# Side-chain recognition between a minibinder and a WD-repeat protein

The target, a WD domain-containing (G-beta repeat) protein from Streptomycetaceae: MPAINGDTVRIVGAHEGAAGPVLVVVDPAGGVLLFSSSTGQDGVSRWDADSGALVWRSQDASVGGNALAAARPAGGRWVLAAAGEDGVVRWDGLTGQVLPGCDSGGDAVWGLAATCLPDGRAVLVGAGNGGGVHRWDAETGAALGAPLVGHGISVKCVAVQPLTGDTVMIASGGDDGCVRRWDAATGRALGNPLEASGGVVEVVMLPLGGGRTLIAAGDNEGFLYRWDAGSGEPLGHPVEIGAYTVPASAVHLAGRPTLFTFGADEVVRQWHAVTGEPTGGSWKGQAASCAVRADGTVLLATGTFTGDIVVRTLGR

The starting design, a minibinder of 63 residues: MKKYAFNGKRLIPFEEAPKDLSNVEVVEIPSDGSDEEIDAYIDDLLDDGIVDKAMADALKAAK

Here is the predicted structure of the unmutated complex.
């Protein structure tokens, strides 16, 4: 049950199975939304990040084990999406009301990401087991054209990030050992594939300032790759982050671009996102998500193998 | 004996694994015994090359 100790909120036994994925997002009005899922029988949940109280829980335990994403279209409601073997399910993020799902054509979805397009719509992007990158209107669930083709085999991860100049970029990664970049609005491929040595298991993006955006990806051999999203140029040699360890979330913390990873060893670790150097922080968890509050403080949410969720305030 | 599954990102109890196991690595360790006895079994798996060091550490954390 919830416990609060200074800058930490603990939700002990939030799930009966392993807690993950977890997702923390901040509303433009400053409210914090905390969501979690589990591979166990207790489904997708929303929590009050300040008190640890359960806000709502889904009755459908068969979804959400792979990924969570949330977005709010301009003038609209928060939409939460969860991905699993049977595709994508959506909810009203505040109330837990089930919304019609997204049609993946029977494709399992491994990864999800969401953001707003320049026209105010929210786009939901899915990593298709069949090799396609799916795009849906997050509010309606309607497909935005056919899945984007290029990987040819399972896509395992996606990220989506507005860039300068009104471009919203999708970065997708998968078993072909590539990160591919796409225009989220048009579906057009952007530049050449970015190559890793192993299958890409997770990808994150982070604006760096000066019009630059980081793509960081982890492969299934425990290496971290970093590229400039626009140019596709590598930002140094691959860095070893550890077997069974994946990128989870990136943020600016204490003036530094910062990457959080989690591993099967149940350790969330902190790194400089560009150089790949460890920066010293570590926490228990095999799921992680971070967000920045309106006052600039960073929240880190972690999920543990035993079903706990912990939310920490890390400062600015 | 208890089974664990690695689904490409997370180590989870096997009963929570996806129905399609083609992308899942499965490892089994004793469910009874002292922590020291179970750790010794995991160390034997490591010594025999059945798991690598990172997986051995993950299994010790999961039990």
């Amino acid at each position: 049950m919830p416990a609060i100790n200074g800058d930490t909120v603990r939700i002990v036994g939030a799930h009966e199975g392993a807690a993950g994925p977890v997702l923390v997002v901040v509303d433009p009005a400053g409210g914090v939304l905390l969501f979690s899922s589990s591979t166990g029988q207790d489904g997708v949940s929303r929590w009050d990040a300040d008190s640890g109280a359960l806000v709502w829980r889904s009755q459908d335990a068969s979804v959400g084990g792979n990924a969570l994403a949330a977005a709010r279209p301009a003038g609209g409601r928060w939409v939460l999406a969860a991905a699993g073997e049977d595709g994508v399910v959506r909810w009203d993020g505040l109330t837990g009301q089930v919304l019609p799902g997204c049609d993946s054509g029977g494709d399992a979805v491994w990864g999800l990401a969401a953001t707003c397009l320049p026209d105010g719509r929210a786009v939901l992007v899915g990593a298709g087991n069949g090799g396609g990158v799916h795009r849906w209107d997050a509010e309606t669930g309607a497909a935005l054209g056919a899945p984007l083709v290029g990987h040819g085999i399972s896509v395992k991860c996606v990220a989506v990030q507005p860039l300068t100049g009104d471009t919203v970029m999708i970065a997708s990664g998968g078993d072909d050992g590539c990160v591919r970049r796409w225009d989220a609005a048009t579906g057009r491929a952007l530049g050449n594939p970015l190559e890793a040595s192993g299958g890409v298991v997770e990808v994150v993006m982070l604006p760096l300032g000066g019009g630059r955006t980081l793509i960081a990806a982890g492969d299934n051999e425990g290496f971290l790759y970093r590229w400039d999203a626009g140019s596709g140029e590598p930002l140094g040699h691959p860095v070893e982050i550890g077997a069974y360890t994946v990128p989870a979330s990136a943020v600016h913390l204490a003036g530094r671009p910062t990457l959080f990873t989690f591993g099967a060893d149940e350790v969330v670790r902190q790194w400089h996102a560009v150089t790949g150097e460890p920066t010293g922080g570590s926490w228990k968890g095999q799921a992680a998500s971070c967000a920045v509050r309106a006052d600039g403080t960073v929240l880190l949410a972690t999920g543990t193998f035993t079903g706990d969720i912990v939310v920490r305030t890390l400062g600015r | 004996m208890k089974k664990y599954a690695f689904n490409g990102k997370r180590l989870i109890p096997f009963e929570e694994a996806p129905k399609d196991l083609s992308n899942v690595e499965v490892v089994e360790i004793p469910s009874d015994g002292s922590d020291e006895e179970i750790d010794a079994y995991i160390d034997d798996l490591l010594d025999d090359g059945i798991v690598d060091k990172a997986m051995a550490d993950a299994l010790k954390a999961a039990k």

The site was built from target loops and neighbouring strands. It offered aromatic surfaces at W110, Y244, F262 and F305, acidic groups at E85 and E202, and accessible backbone at A18 and K156. The starting binder met it with two strands, nearby loops and its second helix, which lay against target A243, Y244, A264 and F305.

All structures and binding effects described here were computed rather than measured. Each mutant was made from the best design so far, called the baseline, and compared with it.

## 1. E to S at position 16

In the mutant with E to S at position 16, the predicted interaction with the target was strengthened. The glutamate, in a binder loop, had hydrogen-bonded to target T39 and the A18 backbone while resting on T39 and G40. The serine lay against target A18 and F305, made a backbone-to-backbone hydrogen bond with A18, and also bonded to the F305 backbone.

A short polar side chain may have let the loop approach the target's main chain more closely. The whole pose shifted, however, so the gain need not have been local: binder G8 bonded to target K156 and binder K9 reached target W110 and V201, while binder Y4 left target F305. The substitution was carried forward.

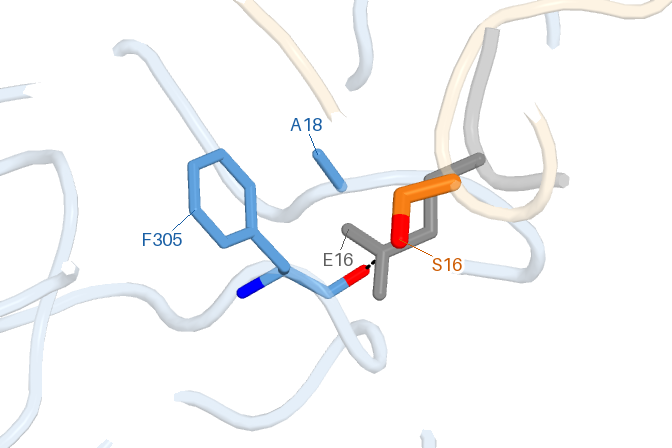
E to S at position 16 near target A18 and F305, with the old binder laid onto the new pose, the old side chain gray, the new one orange and target residues blue. Dashes in these pictures mark polar contacts in a single prediction; the discussion ignores those that don't recur across predictions.

## 2. A to G at position 62

The mutant with A to G at position 62 was compared with the baseline, and its predicted binding was judged far worse. The alanine, at the end of the binder's second helix, had touched target A264. With glycine, the binder could not be placed reliably, so there were no new contacts to read. Glycine lacks a methyl group and favours helices less than alanine does, and either property could have mattered. Alanine was retained.

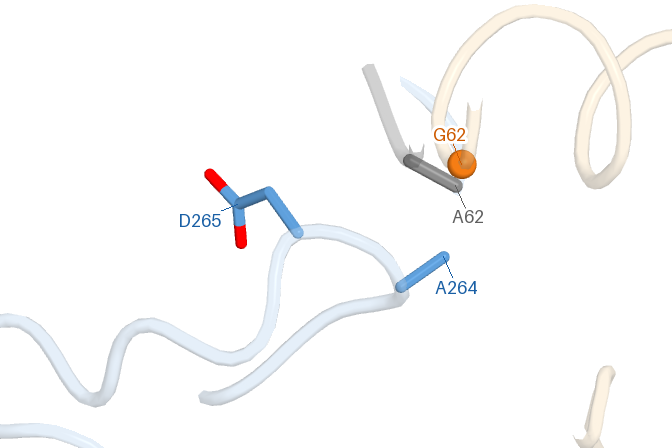
A to G at position 62, beside target A264 and D265.

## 3. S to Q at position 16

S to Q at position 16 was predicted to impair binding severely. The serine had bonded to the backbone of target A18 and F305, whereas the glutamine mutant gave no dependable bound arrangement. Glutamine can form hydrogen bonds too, but it is about as long as the original glutamate. That both fared worse than serine suggested a preference for a short side chain, although length alone did not explain so large a loss. Serine stayed.

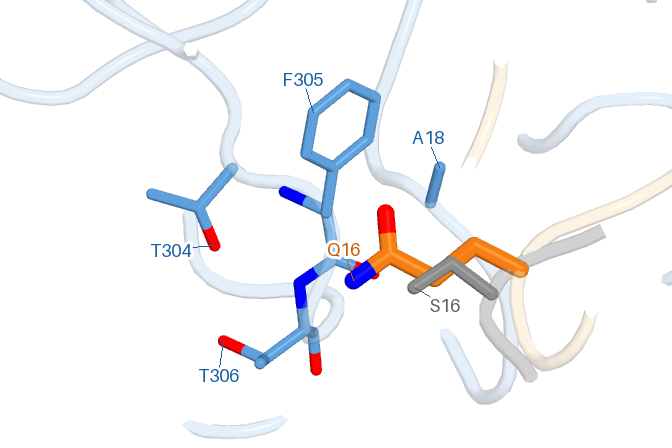
S to Q at position 16, with the mutant laid onto the earlier design's pose near target A18, T304, F305 and T306.

## 4. A to L at position 62

In predicted binding, the mutant with A to L at position 62 was essentially unchanged. Leucine kept the alanine's contact with target A264 and extended to D265. Elsewhere, binder N7, K9 and A54 picked up contacts with target W110, K156 and N220 respectively, while binder I12 left target T39. The helix end apparently had room for a larger group in this baseline but drew no net benefit from it. The substitution was not kept.

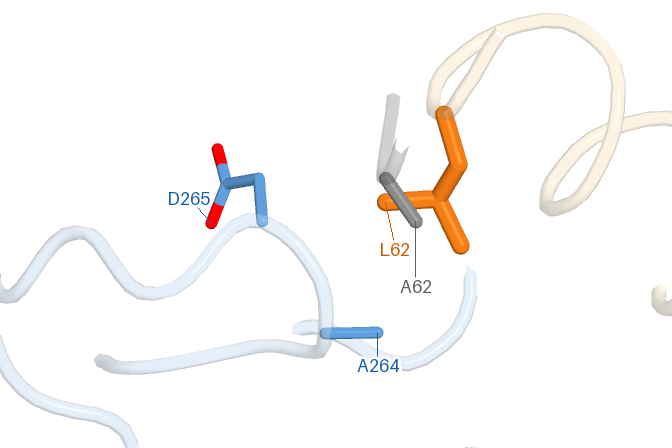
A to L at position 62, beside target A264 and D265.

## 5. P to W at position 13

P to W at position 13 registered no real change from the baseline in modelled binding. The proline, in the binder's second strand, had rested on target F305. Tryptophan preserved that contact, spread onto target E16 and G17, and hydrogen-bonded to the F305 backbone.

The pose also moved. Binder Y4 returned to target F305 and binder R10 to target G20 and P21, but binder G8 lost its bond to target K156, and binder K9 its packing against target W110 and V201. Gains in one region plausibly cancelled losses in another. Proline remained.

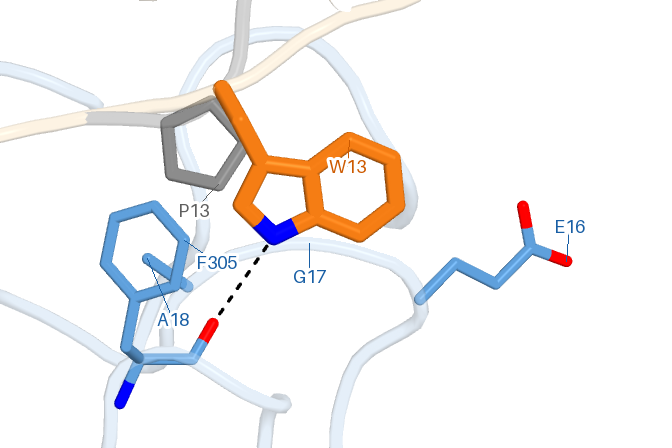
P to W at position 13, with the old binder laid onto the new pose near target E16, G17, A18 and F305.

## 6. N to R at position 23

With N to R at position 23, the computed interaction with the target was weakened. This loop asparagine had hydrogen-bonded to target E85, and the arginine lay against the same residue and formed a salt bridge. Binder I12 lost touch with target T39, but that had also happened in mutant 4 without a net penalty.

The contacts therefore did not readily explain the result. A surface salt bridge often barely repays the cost of shedding water and ordering a long side chain, which may have applied here. Asparagine was kept.

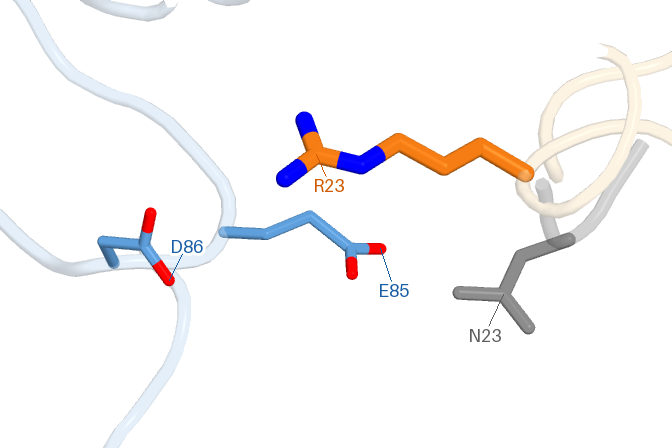
N to R at position 23, beside target E85 and D86.

## 7. D to N at position 57

Set against the baseline, the mutant with D to N at position 57 was judged better in predicted binding. The aspartate, on the second helix, had only grazed target A243, whereas asparagine hydrogen-bonded to the backbone of target N220. The two are similar in size, but the neutral amide can donate a hydrogen bond to a backbone carbonyl, which a carboxylate cannot. Removing a negative charge near target E221 may also have helped.

Binder N7 now met target W110, and binder K9 gained packing against target K156 and a backbone hydrogen bond to target Y244, although binder A54 left that tyrosine. This mutant became the baseline.

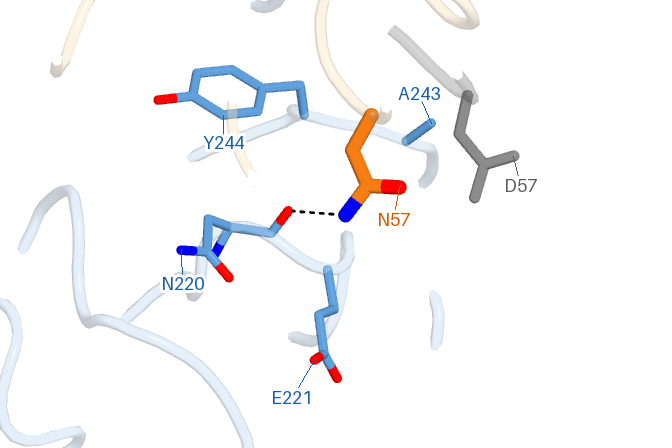
D to N at position 57, among target N220, E221, A243 and Y244.

## 8. K to Y at position 9

K to Y at position 9 was expected to impair binding greatly. The loop lysine had lain against target W110, K156, V201 and E202, bonded to the backbones of W110 and K156, and formed a salt bridge with E202. Its own backbone had bonded to target Y244. With tyrosine, no trustworthy pose emerged. A rigid, neutral ring presumably could not replace a flexible chain whose charged tip served both carbonyl and carboxylate partners. Lysine was retained.

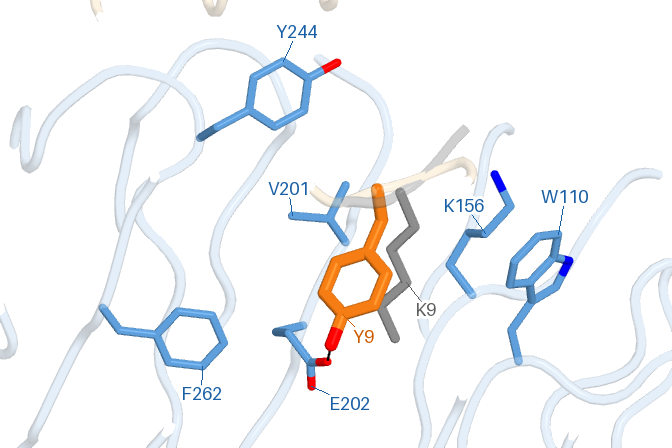
K to Y at position 9, among target W110, K156, V201, E202, Y244 and F262.

## 9. A to L at position 62, alongside N57

In predicted binding, the mutant with A to L at position 62 was impaired relative to the baseline that now carried N57. Leucine again added target D265 to the alanine's contact with A264, and binder A58 reached target A243. However, the hydrogen bonds from binder N57 to target N220 and from binder K9 to target Y244 disappeared, as did the contact of binder I12 with target T39.

Those bonds had arrived only with mutant 7, which may explain why the same substitution had been neutral earlier: there was now more to disturb. Alanine stayed.

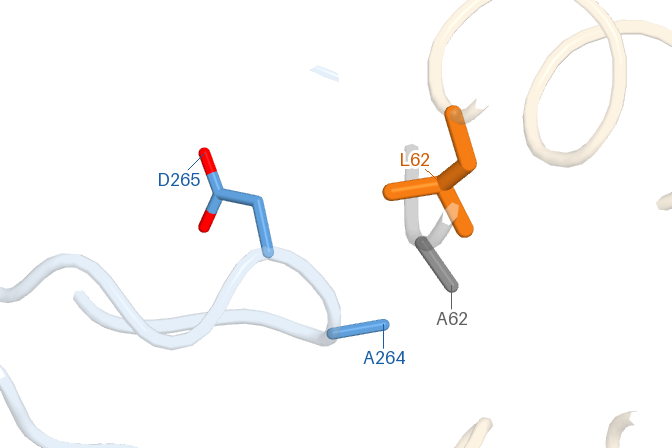
A to L at position 62, with target A264 and D265.

## 10. R to A at position 10

R to A at position 10 marked a large regression from the baseline in computed binding. The loop arginine had formed a salt bridge with target E202 and leaned on F262. Alanine did neither and merely brushed target Y244. Binder K9 also lost its bond to the target W110 backbone and its packing against K156, and binder S16 lost a backbone bond to target T39. The arginine thus seemed both to grip the target and to steady other contacts, and it was kept.

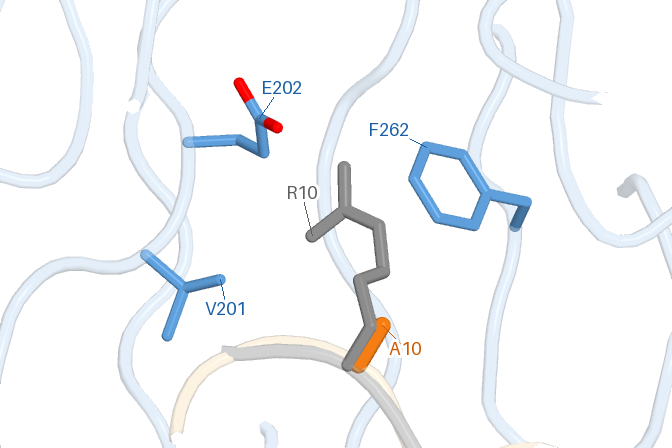
R to A at position 10, beside target V201, E202 and F262.

## 11. A to W at position 61

In the mutant with A to W at position 61, the modelled interaction was greatly weakened. The helical alanine had sat against target A243. Tryptophan covered target G242, A243 and D265 and hydrogen-bonded to D265, while binder A54 regained target Y244. Yet binder N57, K9 and I12 lost the same contacts as in mutant 9. The bulky ring probably displaced the helix, costing more than its own contacts returned. The baseline stood.

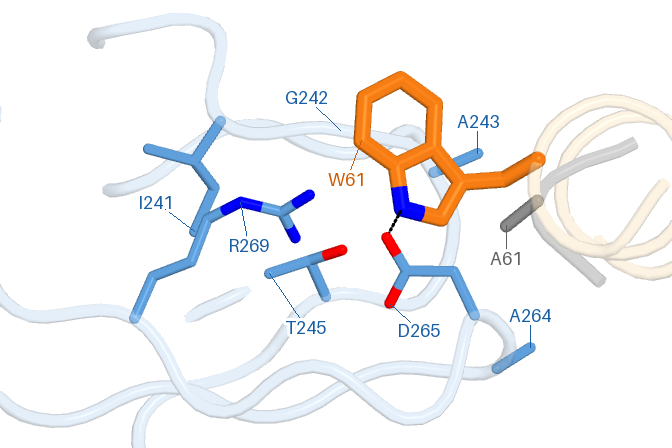
A to W at position 61, near target residues including G242, A243, A264 and D265.

## 12. F to W at position 6

The mutant with F to W at position 6 was weighed against the baseline, and its predicted binding was judged better. In the binder's first strand, both the old and the new ring rested on target Y244, and the only other change was that binder L11 left target A264. The contacts did not explain the gain, though the broader indole may have covered the tyrosine more fully. The substitution was carried forward.

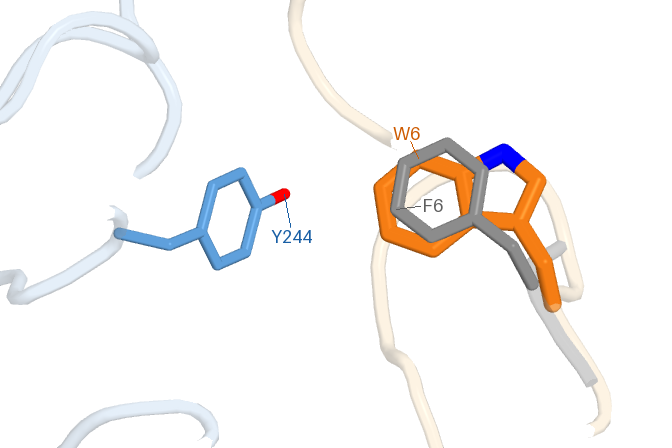
F to W at position 6, beside target Y244.

## 13. K to R at position 53

K to R at position 53 made no appreciable difference to predicted binding. The lysine, on the second helix, had no lasting contact with the target, and arginine only just reached target E221. Exchanging one positive group for another at the rim probably changed too little to matter. Lysine remained.

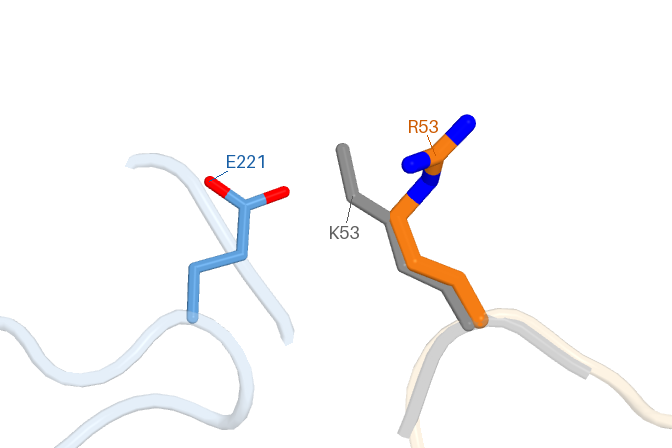
K to R at position 53, beside target E221.

## 14. A to F at position 58

In modelled binding, the mutant with A to F at position 58 was severely impaired. The helical alanine had fitted against target Y244, whereas phenylalanine only skimmed target N220, Y244 and A264. Binder N57 and A61 moved onto target Y244, but binder W6 lost its packing there and binder K9 its backbone bond. Binder A62 also left target A264. The ring seemed to act as a wedge where close approach was needed, and it was not kept.

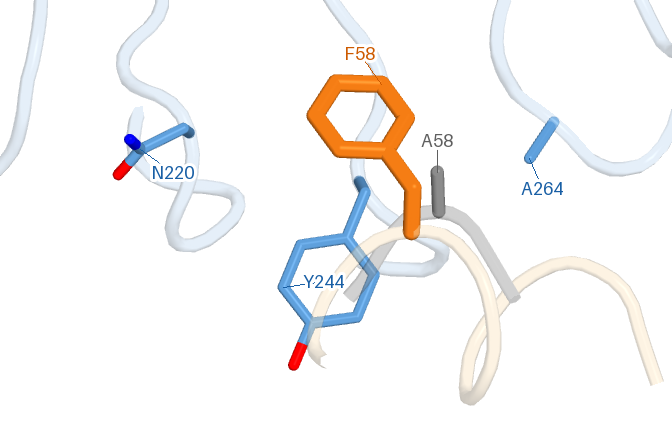
A to F at position 58, among target N220, Y244 and A264.

## The best design and what the target favoured

The best design was mutant 12, which combined E to S at position 16, D to N at position 57 and F to W at position 6. Its interface was modelled with confidence, and its predicted binding was far better than that of the start.

Its sequence: MKKYAWNGKRLIPFESAPKDLSNVEVVEIPSDGSDEEIDAYIDDLLDDGIVDKAMANALKAAK

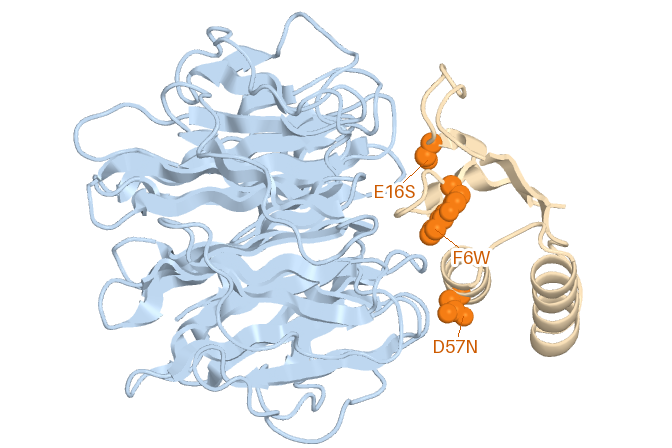
The whole final complex, with the target pale blue, the binder pale orange and the side chains that differ from the start as orange spheres.

The predictions favoured long, positive side chains at binder positions 9 and 10, both paired with target E202 and lying against target W110 and F262 respectively. They also favoured a broad aromatic ring at position 6 against target Y244, a small polar residue at 16 beside the backbone of target A18 and F305, and a neutral amide at 57 for the backbone of target N220.

On the binder's helix, alanine was preferred at 58, 61 and 62. The predictions argued against aromatic bulk at 58 or 61, glycine at 62, and leucine at 62 once N57 was present. Arginine did worse than asparagine at 23, and neither tryptophan at 13 nor arginine at 53 offered an advantage. Above all, they favoured preserving the close fit around target N220 and Y244 over adding contacts at its edge.